Interviewer: The target is a bacterial tautomerase: MPIITIRLAKGRSVEQKRDLARAITNTVVEKLDVNPEWVTVLFDEFDRENWATAGELHSDKYGKGFGKIGSQEYPK

The starting binder is an antibody Fv, numbered sequentially along each chain: VH: QVQLVQSGAEVKKPGASVKVSCKASGYTFTNYVMQWVRQAPGQGLEWMGEINPAIGETEYTENFKDRVTMTRDTSTSTVYMELSSLRSEDTAVYYCAREVEDESGLRYYPVWGQGTLVTVSS VL: DIQMTQSPSSLSASVGDRVTITCGASENVKEFANWYQQKPGKAPKLLIYGASKLEDGVPSRFSGSGSGTDFTLTISSLQPEDFATYYCQNVFSKVDTFGQGTKVEIK

This is the structural model for those sequences.
């Protein structure tokens, strides 16, 4: 029973998470030859006050914000 | 072309409410936080608050938190700012502005709406 | 809230002058400060972000410097179209605080 935990910054829409959960499940089904009903995808979302790198909280490093939500528009 | 087009000017009496719209086009609406800033006649810029349109979360300054509500409609790419219990000192131009946050965490407002004049008079 | 205090509140200068406007933050905001220009009846226009980065399409006579609590906007050679009010902005805290503004008048 594969369990995939995705830890990411807060700020993504439910629609984005739904699409990602579906895409990851399809990949796991294809590569591991498992039943889709056996695949679990969990989202752990973090505020900057709960995220640190190199010993520094992201709230101290960057202040307010959600981070860069979209880096570019995708080609059609 | 990134554009923010706001609703037209409004005249209100004290105690009423006003709801200003800001329609976005030319970019992915849910990827950018929307800001609201007002400017009373002859005065400086006053930050009111913001909304993340992806999740509907808001942040308001203390001065407005009891009277302001910001909402969005992702199907029309439109943000709304509603201010209640209007007073004469709420007479101002109200701006929406699209925020950018880059990979270094720098935040800035490169695109602004044209502004909406709200006049509160008896 | 972090307060942004601009100086001077107004100034008059001639075309070709170098103009300097300062902004002091009440707390350390690192490089998270921006500068805007506003002409009468118009929305603000972004000039400088991240203390010193020039927004695309802004003339190179505009520059920004500083970090922490002390920030400076410089116009190296004032032009007639630079008649405007200038605002600094903090974007480090929860409230994106603006300075009071500096009105630049052309003699």
């Amino acid at each position: 029973m594969p369990i995939i935990t995705i830890r990411l910054a807060k700020g993504r829409s439910v629609e984005q998470k739904r699409d990602l959960a579906r895409a990851i499940t399809n990949t796991v089904v294809e590569k591991l030859d498992v039943n889709p009903e056996w695949v679990t995808v969990l989202f752990d979302e973090f505020d900057r006050e709960n995220w640190a790198t190199a010993g520094e909280l992201h709230s101290d490093k960057y202040g307010k914000g959600f981070g860069k939500i979209g880096s570019q528009e995708y080609p059609k | 072309q990134v554009q923010l087009v706001q609703s037209g000017a409004e005249v209100k009496k004290p105690g009423a409410s006003v709801k200003v719209s800001c329609k976005a086009s030319g970019y992915t609406f849910t990827n950018y936080v929307m800001q609201w800033v007002r400017q009373a006649p002859g005065q400086g810029l006053e930050w009111m608050g913001e909304i993340n349109p992806a999740i509907g979360e808001t942040e308001y300054t203390e001065n407005f938190k009891d009277r302001v509500t910001m909402t969005r409609d992702t199907s029309t790419s439109t943000v709304y700012m509603e201010l209640s219990s209007l007073r004469s000192e709420d007479t101002a131009v109200y701006y929406c502005a699209r925020e950018v946050e880059d990979e270094s965490g720098l935040r800035y407002y490169p695109v602004w709406g044209q502004g909406t004049l709200v006049t509160v008079s008896s | 809230d972090i307060q942004m205090t601009q100086s001077p509140s107004s100034l008059s200068a001639s075309v070709g002058d170098r103009v300097t406007i300062t902004c002091g933050a009440s707390e350390n905001v690192k490089e998270f400060a921006n500068w805007y220009q506003q002409k009468p009846g118009k929305a603000p226009k972004l000039l400088i972000y991240g203390a010193s980065k020039l927004e695309d399409g802004v003339p190179s006579r505009f520059s920004g410097s500083g970090s922490g609590t002390d920030f400076t906007l410089t116009i190296s050679s004032l032009q007639p179209e630079d008649f405007a009010t200038y605002y600094c902005q903090n974007v480090f805290s929860k409230v994106d605080t603006f300075g009071q503004g500096t009105k630049v008048e052309i003699k």

Where do they meet?

Designer: Mostly on target loops, around Lys10 to Ser13, Arg48 and the stretch from Glu56 onward, which includes a short helix. Target Lys64 lies between heavy-chain Glu50 and light-chain Asp96, forming salt bridges with both. All structures and binding effects here are computed, not measured. Each candidate is compared with the reference, the best design so far.

Interviewer: Heavy-chain Gly105, in CDR-H3, only grazes target Tyr62. Is binding preserved with p.Gly105Phe?

Designer: Preserved and improved, the prediction says. The new ring packs against target Arg48, Tyr62 and Gly67, probably filling space that glycine leaves empty. This candidate becomes the reference.

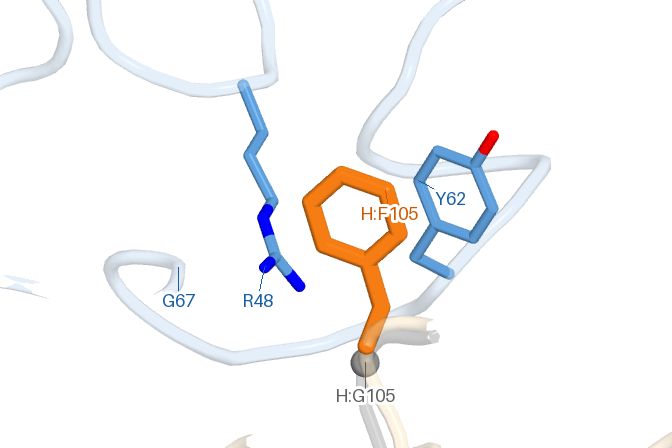
Heavy-chain p.Gly105Phe with target Arg48, Tyr62 and Gly67, with the old side chain gray, the new one orange and target residues blue. Dashes in these pictures mark polar contacts in a single prediction; the text follows the consensus of the predictions, so the two can differ.

Interviewer: Light-chain Asp96, in CDR-L3, pairs with target Lys64. True or false: p.Asp96His makes a weaker binder.

Designer: True, it is predicted to be weaker. Histidine makes no steady contact, the pose shifts, and heavy-chain Glu50 also loses Lys64. New packing on target Phe66 apparently cannot replace two salt bridges.

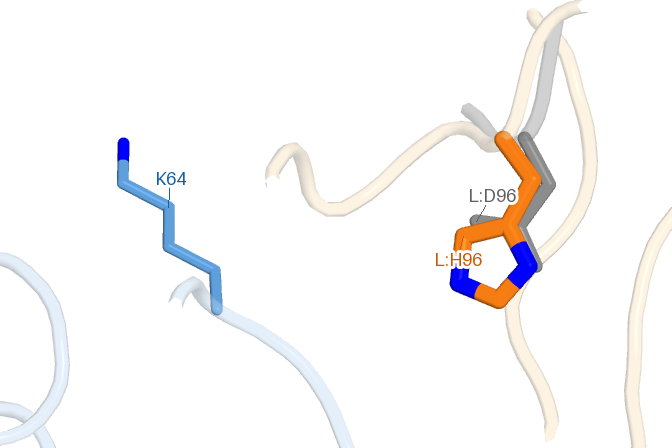
Light-chain p.Asp96His with target Lys64.

Interviewer: Heavy-chain Phe105 rests against target Arg48, Tyr62 and Gly67. Will the target be bound less tightly after p.Phe105Ile?

Designer: Yes, less tightly in the model. Isoleucine reaches only Tyr62. Hydrophobicity alone seems insufficient, and a broad, flat ring probably spans this surface better. Phe105 stays.

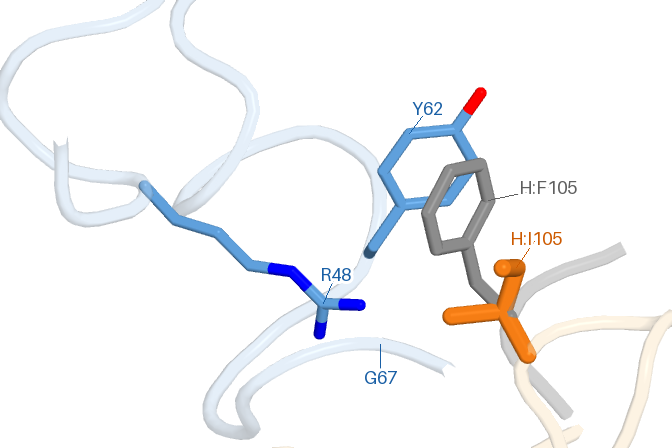
Heavy-chain p.Phe105Ile with target Arg48, Tyr62 and Gly67.

Interviewer: Heavy-chain Ile55, in CDR-H2, sits against target Gly11. Does binding survive p.Ile55Val?

Designer: No, predicted binding is greatly reduced. The complex cannot be placed reliably, so there are no new contacts to read. Valine is just one carbon smaller; that reach may matter, but the size of the loss is unexplained.

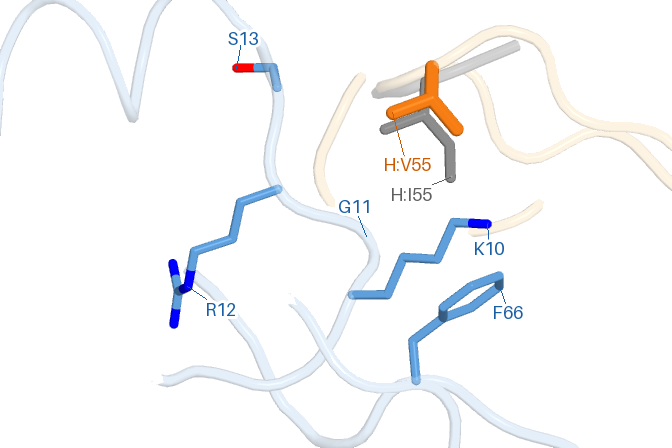
Heavy-chain p.Ile55Val with target Lys10 to Ser13 and Phe66.

Interviewer: Light-chain Ser93, in CDR-L3, brushes target Lys64. True or false: p.Ser93Arg weakens binding.

Designer: False; predicted binding barely shifts. Arginine forms a salt bridge with target Asp60 and a hydrogen bond to the Ser59 backbone, while heavy-chain Phe105 loses target Gly67. These changes may cancel, or the new bonds may gain little over contact with water. The reference keeps serine.

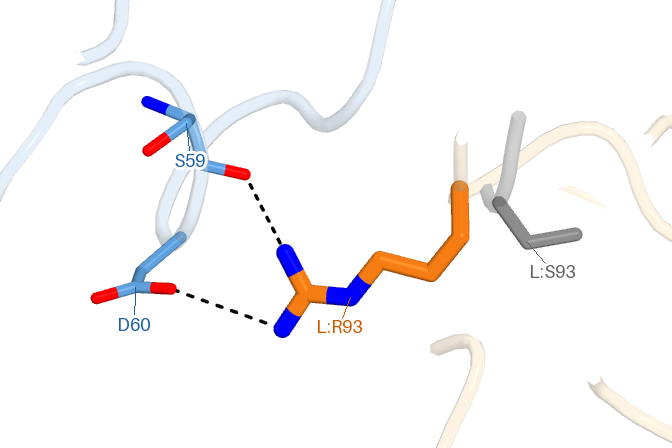
Light-chain p.Ser93Arg with target Ser59 and Asp60.

Interviewer: Heavy-chain Tyr32, in CDR-H1, lightly touches target Gln72 and Glu73. Is the target held less tightly after p.Tyr32His?

Designer: No, about equally tightly, as modelled. Histidine has no lasting contact. Light-chain Glu55 gains a salt bridge with target Lys76, while heavy-chain Asn31 leaves target Gly70. Tyrosine seems to contribute little in this reference, and the mutation is not kept.

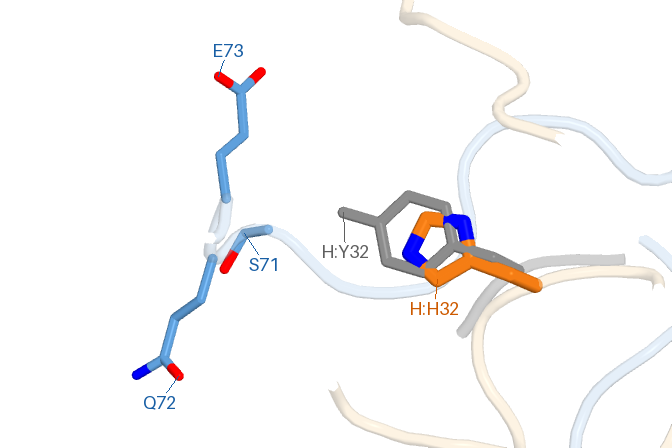
Heavy-chain p.Tyr32His with target Ser71, Gln72 and Glu73.

Interviewer: Back to light-chain Asp96 and its salt bridge with target Lys64. Is binding preserved with p.Asp96Asn?

Designer: No, it is predicted to fall. Asparagine hardly meets Lys64, and heavy-chain Glu101 loses its hydrogen bond to target Phe66. Since asparagine has nearly the shape of aspartate, the missing charge is the likely cause.

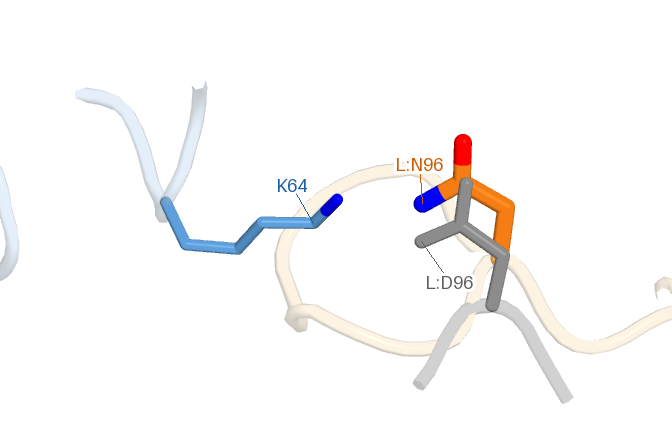
Light-chain p.Asp96Asn with target Lys64.

Interviewer: Heavy-chain Glu101, in CDR-H3, pairs with target Arg48, packs on Gly65 and Gly67, and hydrogen-bonds to the backbone of Phe66 and Gly67. True or false: p.Glu101Asp makes a weaker binder.

Designer: True, by the prediction. Aspartate keeps the backbone bonds but loses Arg48 and Gly65. It has the same charge but seems too short to serve both the loop and the arginine.

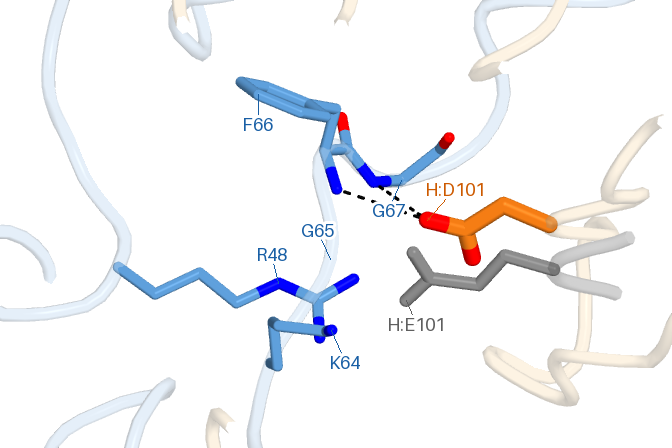
Heavy-chain p.Glu101Asp with target Arg48 and Lys64 to Gly67.

Interviewer: Will the target be bound less tightly after light-chain p.Asp96Tyr, at the aspartate that pairs with target Lys64?

Designer: Yes, the computed grip is looser. Tyrosine only skims Lys64, and the salt bridge from heavy-chain Glu50 goes too. Histidine, asparagine and tyrosine differ in size but all lack the negative charge, so Asp96 stays.

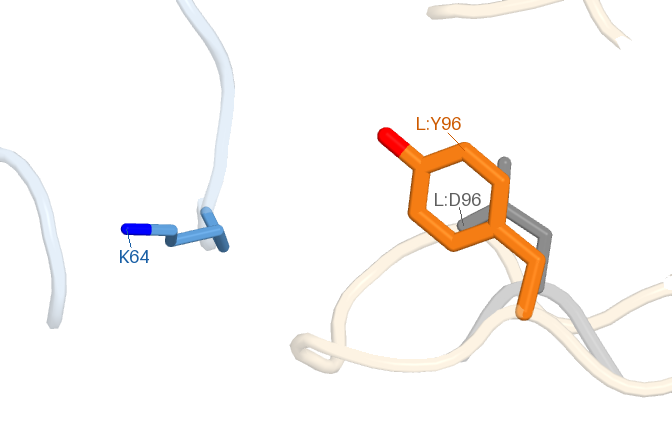
Light-chain p.Asp96Tyr with target Lys64.

Interviewer: Heavy-chain Arg107, in CDR-H3, lies along target Lys64 and hydrogen-bonds to its backbone, placing two positive charges close together. Is binding preserved with p.Arg107Gln?

Designer: No, modelled binding is reduced. Glutamine keeps the backbone bond and adds another hydrogen bond to Lys64, but the packing disappears, as does light-chain Lys94's bond to that residue. Arginine's long side chain may be worth more than the repulsion costs.

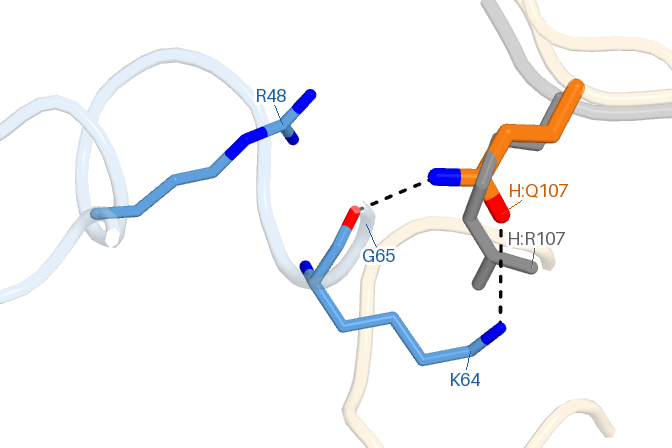
Heavy-chain p.Arg107Gln with target Arg48, Lys64 and Gly65.

Interviewer: Heavy-chain Tyr27, in CDR-H1, has no steady target contact. True or false: p.Tyr27Phe weakens binding.

Designer: False; the prediction hardly moves. Phenylalanine just grazes target Glu73, and neighboring heavy-chain Thr28 gains a hydrogen bond to it. The hydroxyl appears dispensable here, but removing it brings no clear gain, so tyrosine remains.

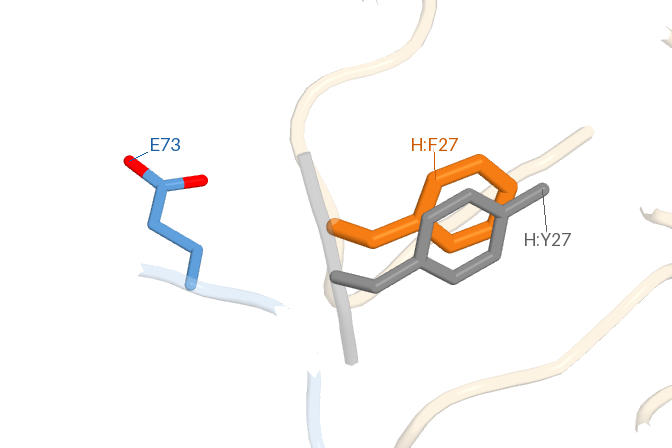
Heavy-chain p.Tyr27Phe with target Glu73.

Interviewer: Take heavy-chain Arg107 again, with its packing and backbone bond at target Lys64. Is the target bound less tightly after p.Arg107Asp?

Designer: Yes, far less tightly in the prediction, and no dependable pose emerges. An acid beside a lysine sounds attractive, but Lys64 already has two acidic partners, which a third might repel. Like glutamine, aspartate also lacks arginine's reach. Arg107 stays.

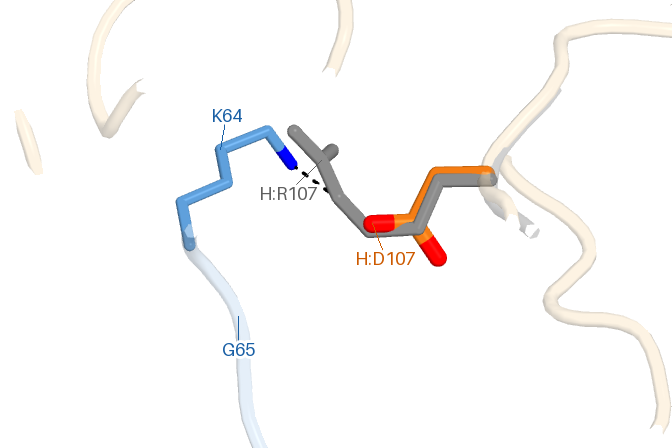
Heavy-chain p.Arg107Asp with target Lys64 and Gly65.

Interviewer: Heavy-chain Arg98, at the base of CDR-H3, makes no lasting contact with the target. Is binding preserved with p.Arg98Phe?

Designer: Preserved and improved, as computed. Phenylalanine packs on target Tyr74, as does heavy-chain Tyr32 now, while heavy-chain Val2 and Tyr27 meet target Pro75. Replacing the charge with a ring seems to create a hydrophobic resting place for the target's C-terminal tail. This becomes the reference.

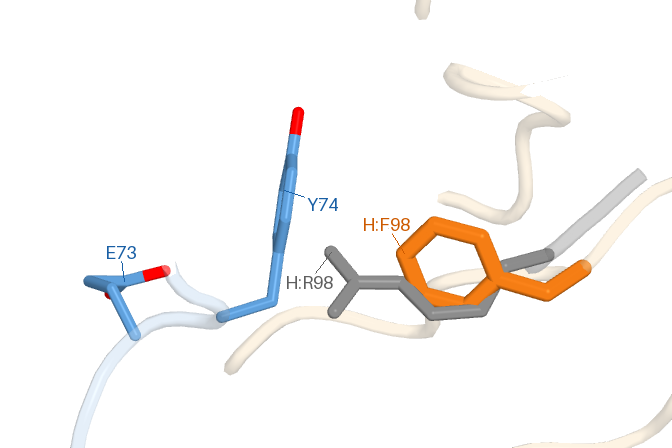
Heavy-chain p.Arg98Phe with target Glu73 and Tyr74.

Interviewer: Heavy-chain Tyr27 now lies against target Pro75. True or false: p.Tyr27Thr makes a weaker binder.

Designer: True, weaker binding is expected. Threonine has no steady contact, and light-chain Glu55 loses a salt bridge with target Lys76. Aromatic rings pack well against proline, and the earlier tolerance of phenylalanine fits the ring being what matters. Tyrosine is retained.

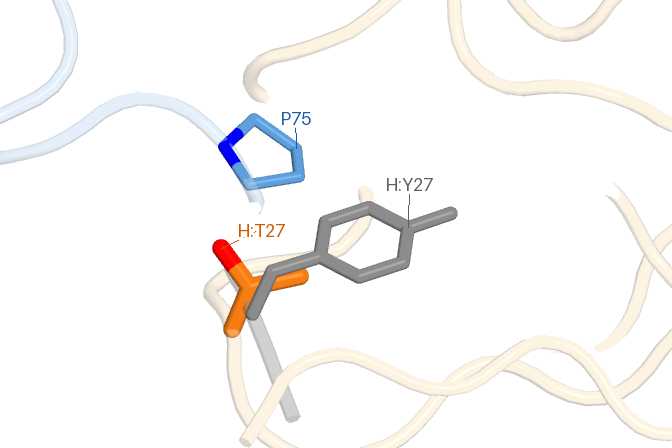
Heavy-chain p.Tyr27Thr with target Pro75.

Interviewer: Heavy-chain Val100, in CDR-H3, packs against target Tyr74. Will the target be bound less tightly after p.Val100Asn?

Designer: No, more tightly, according to the model. Asparagine still packs on Tyr74, and heavy-chain Val2 gains packing on Tyr74 and a backbone hydrogen bond with target Pro75. However, heavy-chain Glu103 loses its salt bridge with target Lys68, and heavy-chain Phe105 leaves target Arg48. The tail may settle better, though the contacts don't show why asparagine helps. The mutation is kept.

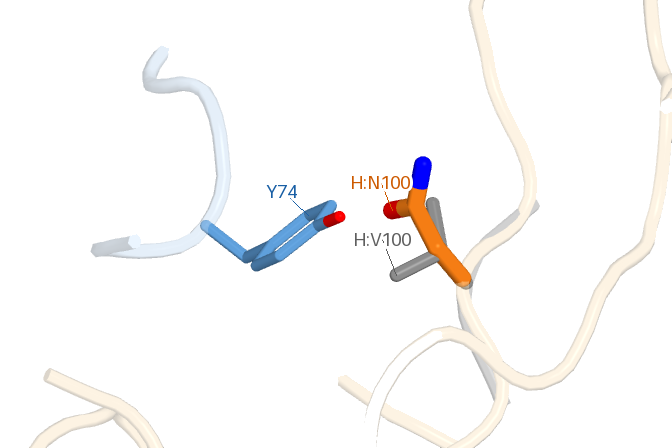
Heavy-chain p.Val100Asn with target Tyr74.

Interviewer: Which design comes out best overall?

Designer: The one combining heavy-chain p.Gly105Phe, p.Arg98Phe and p.Val100Asn. It is predicted to bind far better than the start, though confidence in its interface is only moderate. Its sequence is: VH: QVQLVQSGAEVKKPGASVKVSCKASGYTFTNYVMQWVRQAPGQGLEWMGEINPAIGETEYTENFKDRVTMTRDTSTSTVYMELSSLRSEDTAVYYCAFENEDESFLRYYPVWGQGTLVTVSS VL: DIQMTQSPSSLSASVGDRVTITCGASENVKEFANWYQQKPGKAPKLLIYGASKLEDGVPSRFSGSGSGTDFTLTISSLQPEDFATYYCQNVFSKVDTFGQGTKVEIK

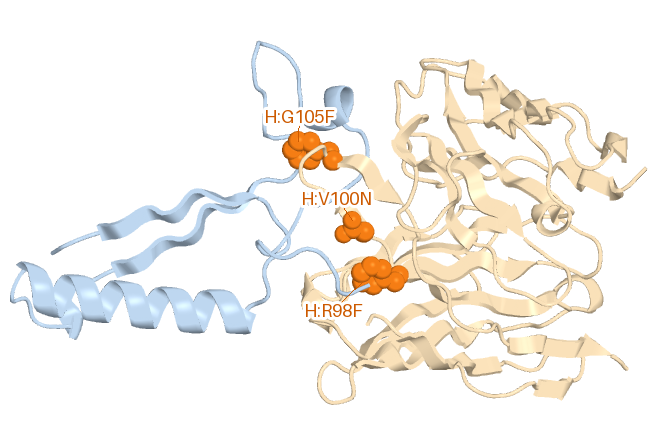
The whole final complex, with the target pale blue, the binder pale orange and side chains that differ from the start as orange spheres.

Interviewer: What does this target want from a binder?

Designer: The predictions favor acidic partners for target Lys64, at light-chain Asp96 and heavy-chain Glu50, with heavy-chain Arg107 packed alongside. They favor glutamate at heavy-chain 101, long enough to join target Arg48 to the backbone of Phe66 and Gly67, and isoleucine over valine at heavy-chain 55, against target Gly11.

They also favor aromatic rings at heavy-chain 105 for target Tyr62 and Gly67, at heavy-chain 98 for target Tyr74, and at heavy-chain 27 for target Pro75, with asparagine at heavy-chain 100 beside the tail.

They argue against removing the charge of light-chain Asp96, shortening side chains that already reach the target, even conservatively, and replacing heavy-chain Arg107 merely because it lies near another positive charge. An extra salt bridge, like the one to target Asp60, need not improve predicted binding.